Interviewer: A tryptophan on a helix of bacterial dephospho-CoA kinase offers its broad ring to this binding site, and our binder is a 67-residue minibinder.

The target sequence is: MSDPVVIVPYNAEWPQLFREIGERLRTSLGGTAIRIDHIGSTSIPGLDAKPVIDIQVSVAQLKPLDSIITAMEATGYRYRADNPDLTKAYFREMPGGRRTHIHVRRAGSWPEQTALMFRDYLRLHPDDAAAYAEEKRRLAERYRDNRGAYVDAKDPIIWTIIHKAALWSQRTGWLPGPSDG

The starting binder is: MTEQERIVKIEDVFAEHVPELSDLYLKTKSSEEVYALLKERIKDLDPKTAKIVMLLAKNFFGSNHPL

Modelled complex:
């Protein structure tokens, strides 16, 4: 990836952008999508982030994949067959479109639940959200032209937050709320 | 085994080890130590499934992290 890593201030329009995309996904996927959720940093109010709309679609099964690919491509998102993570199907915007990363995961799987837990934890813990944003800004400056190094350097704070979120979820009996889409 | 059943097995094997792996990572800040521990824990798994479990770990403890 040749794009520089740029952290921008939180944009209050990001939730509406998610809702517009999510409505199109729901129309095409129907009941195949058990959940459609805004995830990642742009789903956390007040969190400075790269301006990427991350969406999770939760499905009963990832395989066979053909009908999911067909429905997703009908909404204008490209399937990424080069995705190395077998626990998701990955879709991106067409060239020139708004940066939108769509992750299709099995409902109830650890990766799917962790994305929701991470989001919900940070929504409710603004000091940890602020620490994450500050660390991302520091690392983006340091690794501006080396996306792989930027991603690797985030791992310690991400795993610190995942650990805190897991303890919080056990303490509170967390379950994800209703699907956004 | 269907492809879907294989995916669920890979997810379940990885999830079984996450508490131990994340605890080690927080103590050492070393993804290399995490990968070595996981490799030891799954050493009796068939080679094809083990390879895919290791790839999943690299997505969550390495440069392909989805969060």
């Amino acid at each position: 990836m040749s794009d520089p890593v740029v952290i921008v201030p939180y944009n209050a329009e990001w939730p509406q952008l998610f809702r517009e995309i999510g409505e199109r996904l729901r129309t095409s996927l129907g009941g195949t999508a058990i959940r459609i959720d805004h995830i990642g940093s742009t789903s956390i109010p007040g969190l400075d982030a790269k301006p990427v709309i991350d969406i999770q679609v939760s499905v009963a099964q990832l395989k066979p994949l053909d009908s999911i690919i067909t429905a997703m491509e009908a909404t204008g998102y490209r399937y990424r067959a080069d995705n190395p993570d077998l626990t998701k199907a990955y879709f991106r915007e067409m060239p020139g479109g708004r940066r939108t990363h769509i992750h299709v995961r099995r409902a109830g799987s650890w990766p799917e639940q962790t994305a929701l837990m991470f989001r919900d934890y940070l929504r409710l813990h603004p000091d940890d959200a602020a620490a994450y944003a500050e660390e991302k800004r520091r690392l983006a400056e340091r690794y501006r032209d080396n996306r792989g190094a930027y991603v690797d350097a985030k791992d310690p704070i991400i795993w610190t937050i995942i650990h805190k979120a897991a303890l919080w979820s056990q303490r509170t009996g967390w379950l994800p709320g209703p699907s956004d889409g | 085994m269907t492809e879907q059943e294989r995916i669920v097995k890979i997810e379940d094997v990885f999830a079984e080890h996450v508490p131990e792996l994340s605890d080690l990572y927080l103590k050492t800040k070393s993804s290399e130590e995490v990968y070595a521990l996981l490799k030891e824990r799954i050493k009796d798994l068939d080679p094809k499934t083990a390879k895919i479990v290791m790839l999943l770990a690299k997505n969550f403890f390495g440069s392909n992290h989805p969060l």

How do they meet?

Designer: Everything said here about structure and binding comes from computed predictions, not measurements. That tryptophan is the target's Trp110, which touches the binder's first and third helices, as does target Trp159. The binder's N-terminal end lies against the target loop containing Lys63.

Interviewer: What comes of changing serine 63 to glycine, in the binder's tail loop?

Designer: Predicted binding is much stronger, and this design becomes the reference, the one that further changes build on and are compared with. Serine only grazes target Val151 and Asp152, whereas glycine makes a backbone hydrogen bond to target Asp155. With no side chain, it probably lets the loop bend in a way serine resists.

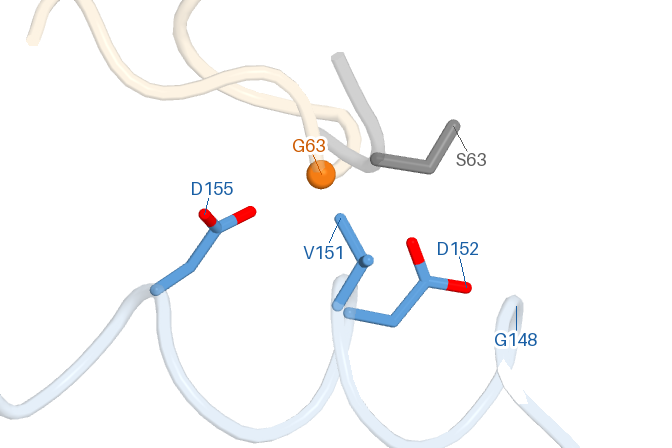
Serine 63 to glycine near target Val151, Asp152 and Asp155, with the old side chain gray, the new residue orange and target residues blue. The close-ups each come from a single predicted structure, whose polar contacts are dashed; some don't hold up in repeat predictions, and the text doesn't count them.

Interviewer: And glutamine 4 to glutamate, in the first helix?

Designer: That leaves predicted binding much weaker, so glutamine stays. It rests against target Gln61 and Lys63 and hydrogen-bonds to the backbone of Leu62 and Lys63, while glutamate hardly reaches Lys63. Losing the amide's hydrogen-bond donor may loosen this end of the helix in this design.

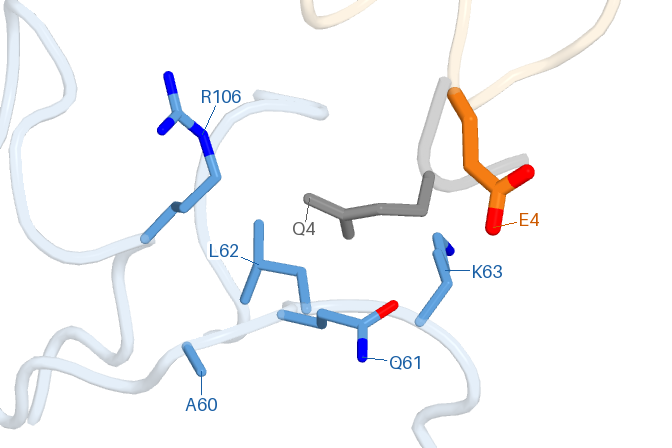
Glutamine 4 to glutamate beside target Gln61, Leu62 and Lys63.

Interviewer: What about glutamate 33 to lysine in the second helix, with phenylalanine 60 to tryptophan in the third?

Designer: Predicted binding is improved, and both changes enter the reference. Neither residue at 33 has a lasting target contact. Trp60 keeps phenylalanine's packing against target Trp110 and Pro111 and its backbone hydrogen bond to Trp159, and adds packing against Thr114 and Trp159. The larger ring plausibly fills this space better, though the pairing prevents crediting it alone.

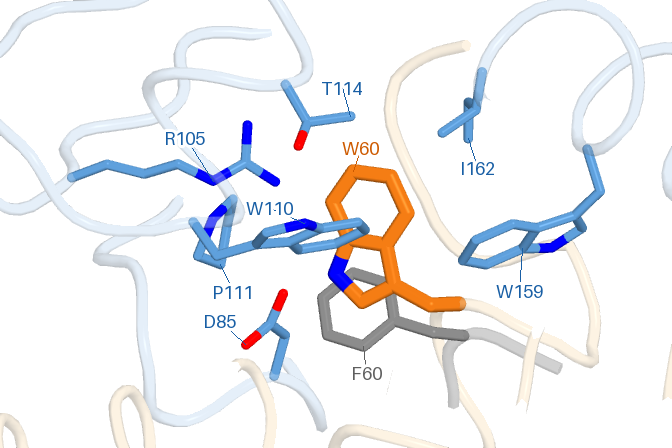
Phenylalanine 60 to tryptophan among target Trp110, Pro111, Thr114 and Trp159.

Interviewer: Suppose glutamine 4 to glutamate comes with asparagine 59 to serine, in the third helix.

Designer: Predicted binding is essentially unchanged, and the reference stands. Here glutamate keeps glutamine's contact with target Gln61 and its hydrogen bonds to the backbone of Leu62 and Lys63, so the amide is apparently dispensable in this setting. Serine lies against target Asp85, as asparagine does.

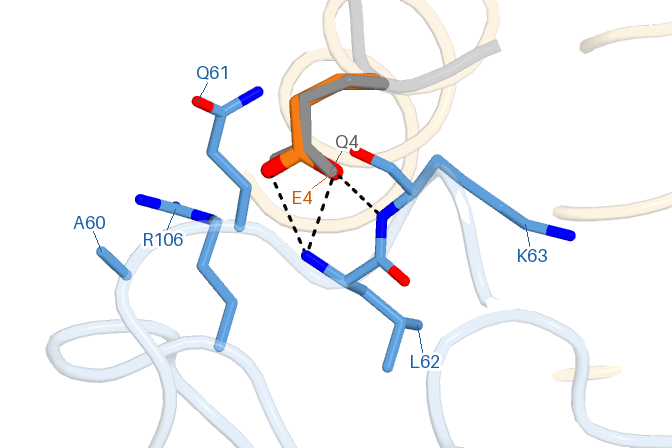
Glutamine 4 to glutamate, shown with target Gln61, Leu62, Lys63 and Arg106.

Interviewer: How do phenylalanine 14 to valine and serine 22 to methionine fare, both in the first helix?

Designer: They sharply reduce predicted binding. Phenylalanine leans on target Trp110, which the shorter valine no longer holds. Methionine keeps serine's contact with target Trp159 and extends to Ile162 and His163, but binder Val18 loses Trp159. The missing ring, crowding by methionine or both could be responsible.

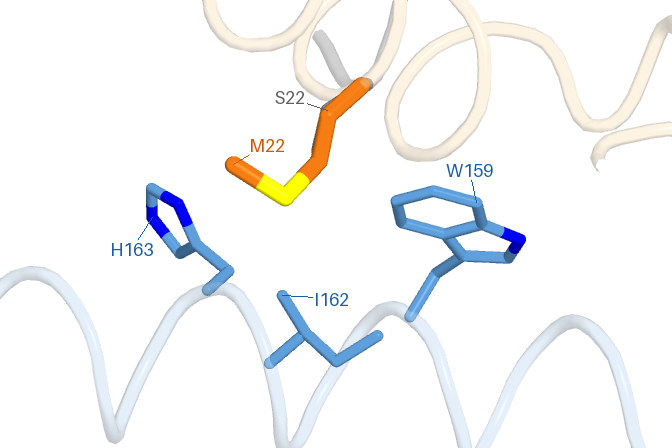
Serine 22 to methionine near target Trp159, Ile162 and His163.

Interviewer: And phenylalanine 14 to methionine, with asparagine 59 to aspartate?

Designer: Predicted binding is weaker, so neither is kept. Methionine still touches target Trp110, though perhaps less snugly than a flat ring. Asparagine sits against target Asp85, while aspartate scarcely meets it, as might be expected of like charges. Either change could carry the cost.

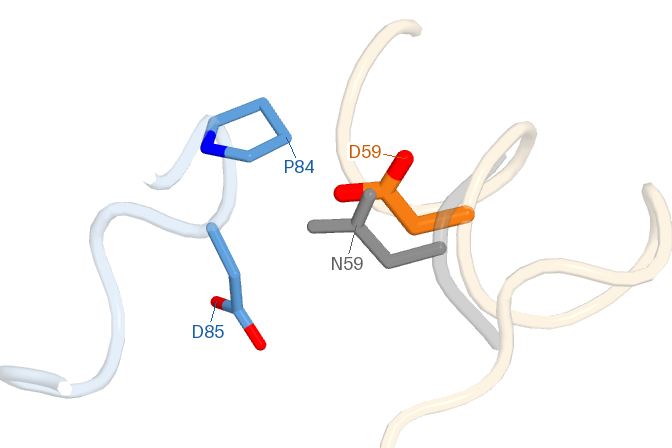
Asparagine 59 to aspartate beside target Pro84 and Asp85.

Interviewer: Take phenylalanine 14 to histidine, plus leucine 26 to glutamate farther along that helix.

Designer: The result is far weaker predicted binding, and the binder shifts on the target. Histidine retains contact with target Trp110. Leucine spans target Trp159, Thr160 and His163, but glutamate keeps only His163. Both changes put polar groups where hydrophobic ones lie against the target, which probably suits these surfaces poorly.

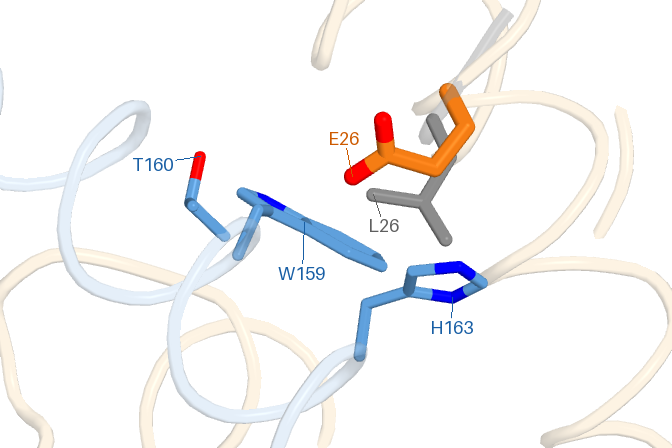
Leucine 26 to glutamate near target Trp159, Thr160 and His163, with the old binder laid onto the new pose.

Interviewer: What does tryptophan 60 to tyrosine do by itself?

Designer: It greatly reduces predicted binding. Tyrosine still meets target Trp110 and forms hydrogen bonds to Asp85 and Thr87, but gives up Pro111, Thr114 and Trp159. Phenylalanine holds Pro111 in the earlier designs, so the hydroxyl may be drawing the ring toward polar partners and out of place.

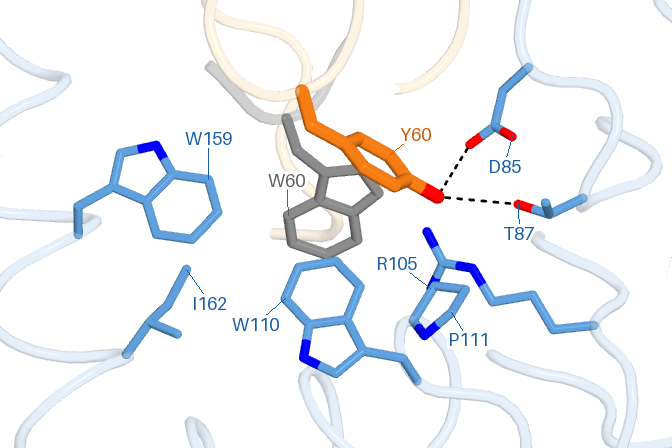
Tryptophan 60 to tyrosine among target Asp85, Thr87, Trp110 and Trp159.

Interviewer: Consider tyrosine 25 to glycine in the first helix and leucine 56 to glycine in the third.

Designer: Predicted binding is much weaker, and the binder has no reliable placement. In the reference, Tyr25 covers target Asp155, Pro156 and Trp159, and Leu56 touches target Thr87. Glycine removes both side chains and can destabilize helices, so packing and folding may both suffer.

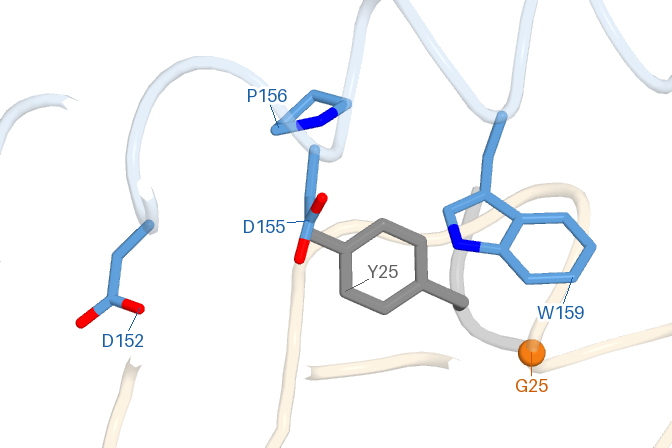
Tyrosine 25 to glycine near target Asp155, Pro156 and Trp159, with the variant laid onto the earlier design's pose.

Interviewer: What about glutamine 4 to glutamate alone, on the present reference?

Designer: Predicted binding stays about level, and glutamine is retained. Either residue touches target Gln61 and hydrogen-bonds to the backbone of Leu62 and Lys63. The earlier penalty therefore seems to depend on context; perhaps the binder with Lys33 and Trp60 is seated firmly enough to tolerate glutamate.

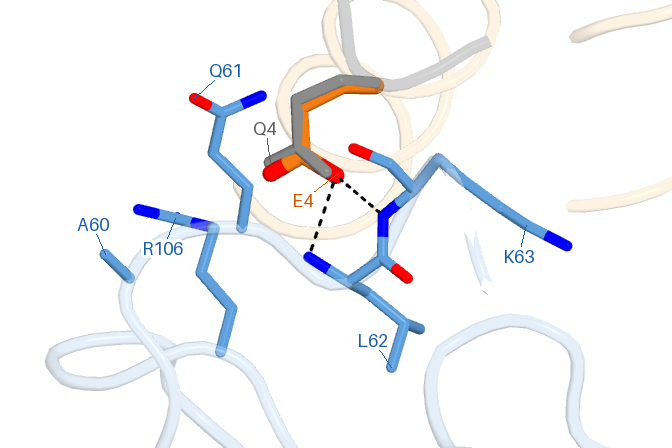
Glutamine 4 to glutamate next to the target loop from Ala60 to Lys63.

Interviewer: And serine 22 to tryptophan together with tyrosine 25 to leucine?

Designer: This pair makes predicted binding much weaker. Trp22 adds target Ile162 to serine's contact with Trp159, but Leu25 reaches only Trp159, losing tyrosine's hold on target Asp155 and Pro156. Binder Val18 and Leu26 also lose Trp159. Bulk at 22 may disturb its neighbours, though that cannot be separated from removing the tyrosine.

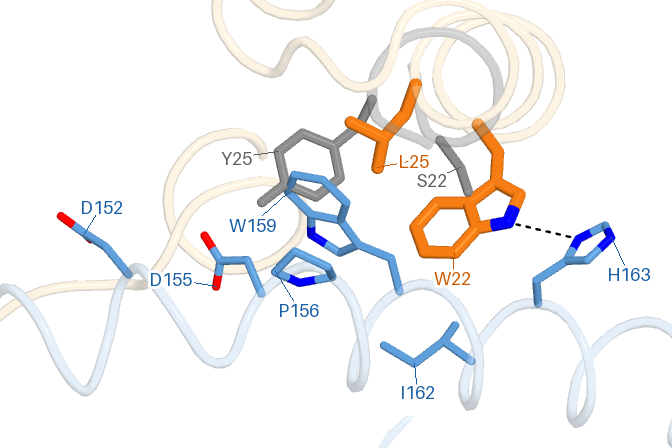
Tyrosine 25 to leucine and serine 22 to tryptophan near target Asp155, Pro156, Trp159 and Ile162.

Interviewer: How does tryptophan 60 to leucine compare with the reference?

Designer: Predicted binding is greatly reduced, and the binder moves. Leucine keeps target Trp110 and Pro111 but loses Thr114 and Trp159, including the backbone hydrogen bond. Hydrophobicity alone seems insufficient here; the space appears to favor tryptophan's broad, fused rings.

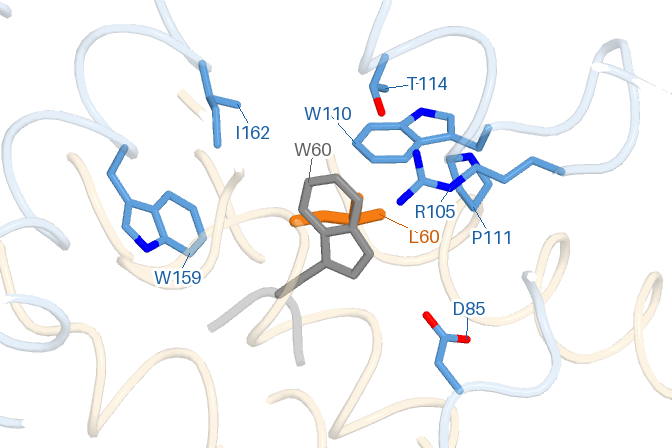
Tryptophan 60 to leucine among target Trp110, Pro111, Thr114 and Trp159.

Interviewer: Take glutamate 3 to arginine in the first helix, with isoleucine 52 to glycine in the third.

Designer: Predicted binding is stronger, and this becomes the reference. Glutamate lies against target Lys63, whereas arginine hydrogen-bonds to the backbone of target Leu62 and rests on Leu86. Glycine gives up isoleucine's contact with Leu86, while binder Ile7 gains target Leu62 and Thr87. Arginine's long chain and hydrogen-bond donors may suit these loops, or removing isoleucine may let them settle closer; neither change is isolated.

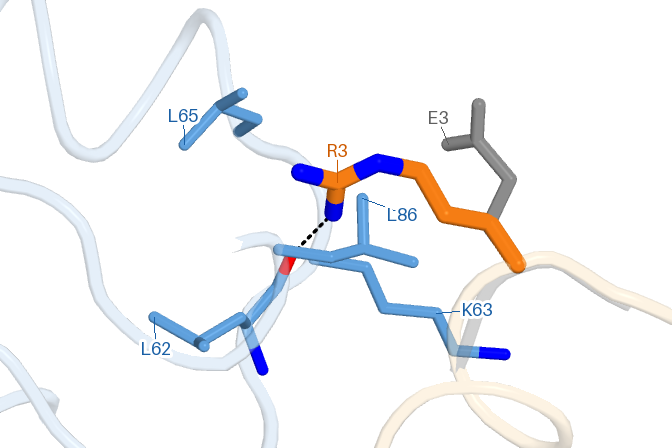
Glutamate 3 to arginine beside target Leu62, Lys63 and Leu86.

Interviewer: What happens with valine 18 to alanine, in the first helix?

Designer: There is little difference in predicted binding, and valine stays. Valine touches both target Trp110 and Trp159, and alanine only Trp110. The contact from this position to Trp159 thus appears to contribute little.

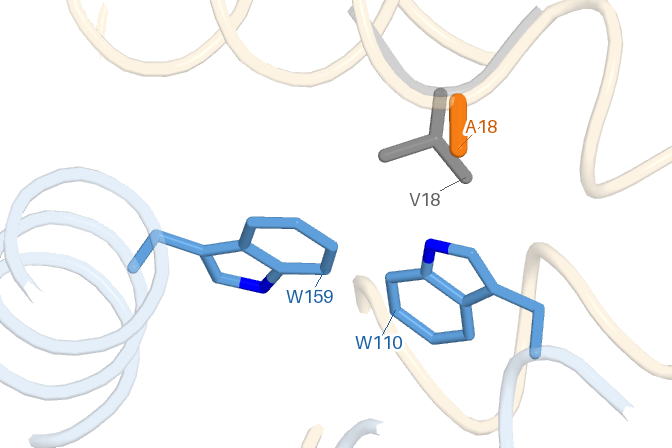
Valine 18 to alanine near target Trp110 and Trp159.

Interviewer: And aspartate 12 to proline in that helix, with leucine 56 to valine?

Designer: Predicted binding is far weaker, with the binder displaced. Asp12 forms a salt bridge with target Arg106, and Leu56 now rests on target Pro111; neither replacement keeps a stable contact. Proline tends to break helices, and valine is shorter and less suited to them than leucine, so either could unseat the binder.

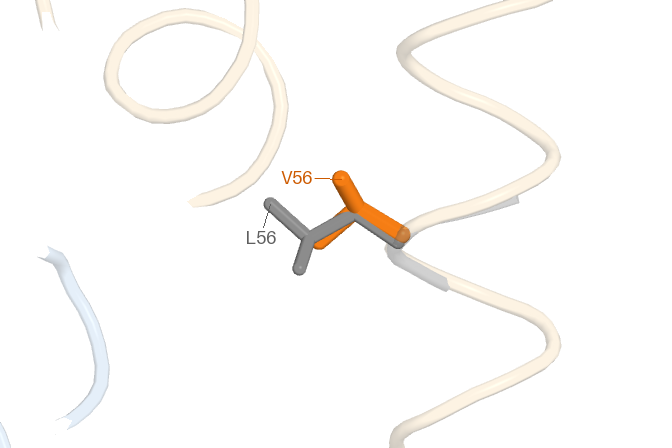
Leucine 56 to valine, with the old binder laid onto the new pose and no target residue close enough to draw.

Interviewer: Back in the tail, what about glycine 63 to tyrosine?

Designer: Predicted binding is reduced. Glycine's backbone hydrogen bond to target Asp155 disappears, and tyrosine merely brushes target Val151. Serine behaves similarly, which suggests that a side chain here hinders the turn needed for that bond.

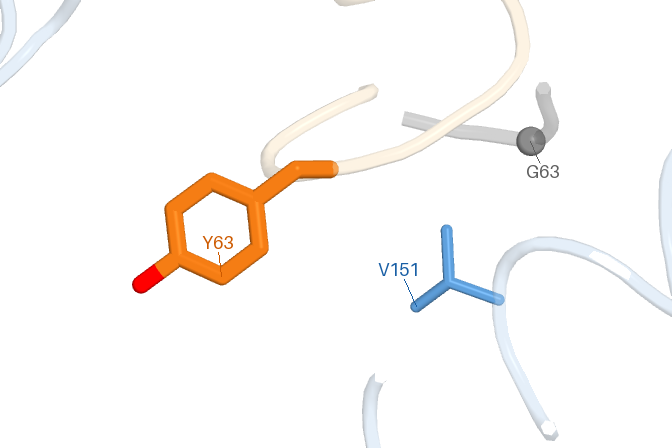
Glycine 63 to tyrosine near target Val151, with the old binder laid onto the new pose.

Interviewer: How about leucine 56 to arginine with asparagine 59 to serine?

Designer: Much weaker predicted binding follows. Arginine keeps leucine's contact with target Pro111 and adds a salt bridge to Asp85 and a hydrogen bond to Thr87. However, serine loses asparagine's hydrogen bond to Asp85, and binder Asp12 loses its salt bridge with target Arg106. Burying a charge may be costly, but the contacts do not clearly explain so large a drop.

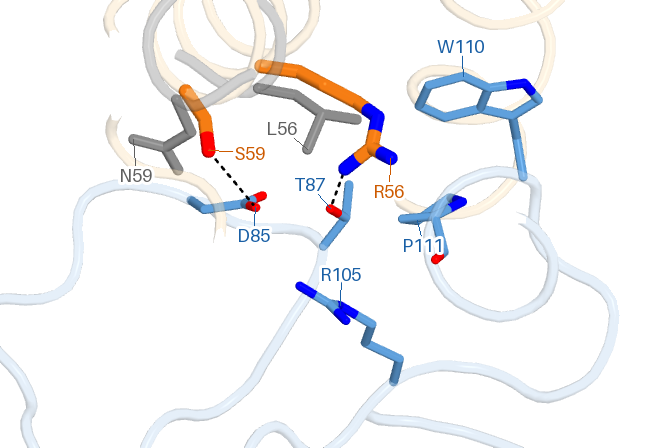
Leucine 56 to arginine and asparagine 59 to serine near target Asp85, Thr87 and Pro111.

Interviewer: What does tyrosine 25 to arginine do?

Designer: It weakens predicted binding greatly, leaving no trustworthy pose from which to read new contacts. Tyrosine lies across target Asp155, Pro156 and Trp159. A flexible, charged chain presumably cannot replace that flat ring, even with an aspartate nearby.

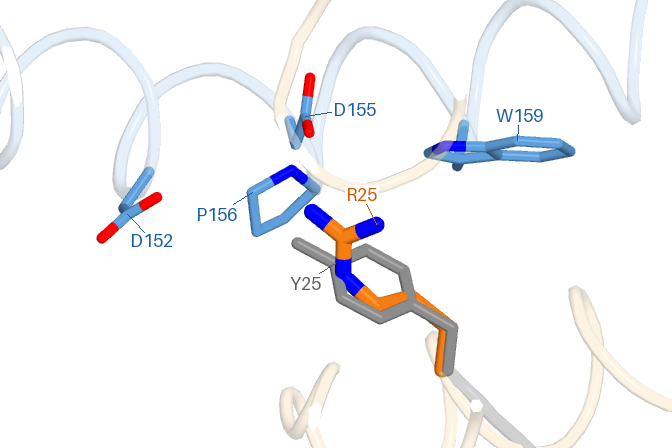
Tyrosine 25 to arginine near target Asp155, Pro156 and Trp159, with the variant laid onto the earlier design's pose.

Interviewer: Which design ranks highest overall?

Designer: The one combining serine 63 to glycine, glutamate 33 to lysine, phenylalanine 60 to tryptophan, glutamate 3 to arginine and isoleucine 52 to glycine. Its predicted binding is much stronger than the starting binder's, and its interface is modelled with confidence.

Its sequence is: MTRQERIVKIEDVFAEHVPELSDLYLKTKSSEKVYALLKERIKDLDPKTAKGVMLLAKNWFGGNHPL

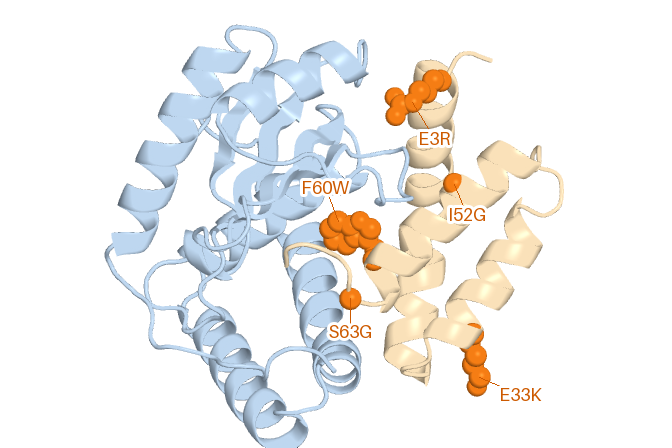
The whole final complex, with the target pale blue, the binder pale orange and the side chains that differ from the start as orange spheres.

Interviewer: So what does this target want from a binder?

Designer: The predictions favor aromatic and hydrophobic packing around its Trp110 and Trp159. Single changes give the clearest support to the binder's tryptophan at 60, tyrosine at 25 and glycine at 63, whose backbone bonds to target Asp155. Paired changes suggest keeping binder Phe14, Leu26 and Leu56, with a small residue at 22.

Around that core, the favored design has binder Asp12 pairing with target Arg106, binder Asn59 bonding to target Asp85, and binder Arg3, accompanied by Gly52, reaching the target's Leu62 backbone. Position 18 tolerates alanine, while glutamine is the safer choice at 4.

The predictions argue against smaller side chains at 60, adding one at 63 or losing the ring at 25, and more tentatively against proline at 12 or charges at 26, 56 and 59. They favor preserving the packing around the target's tryptophans over trading it for new polar contacts.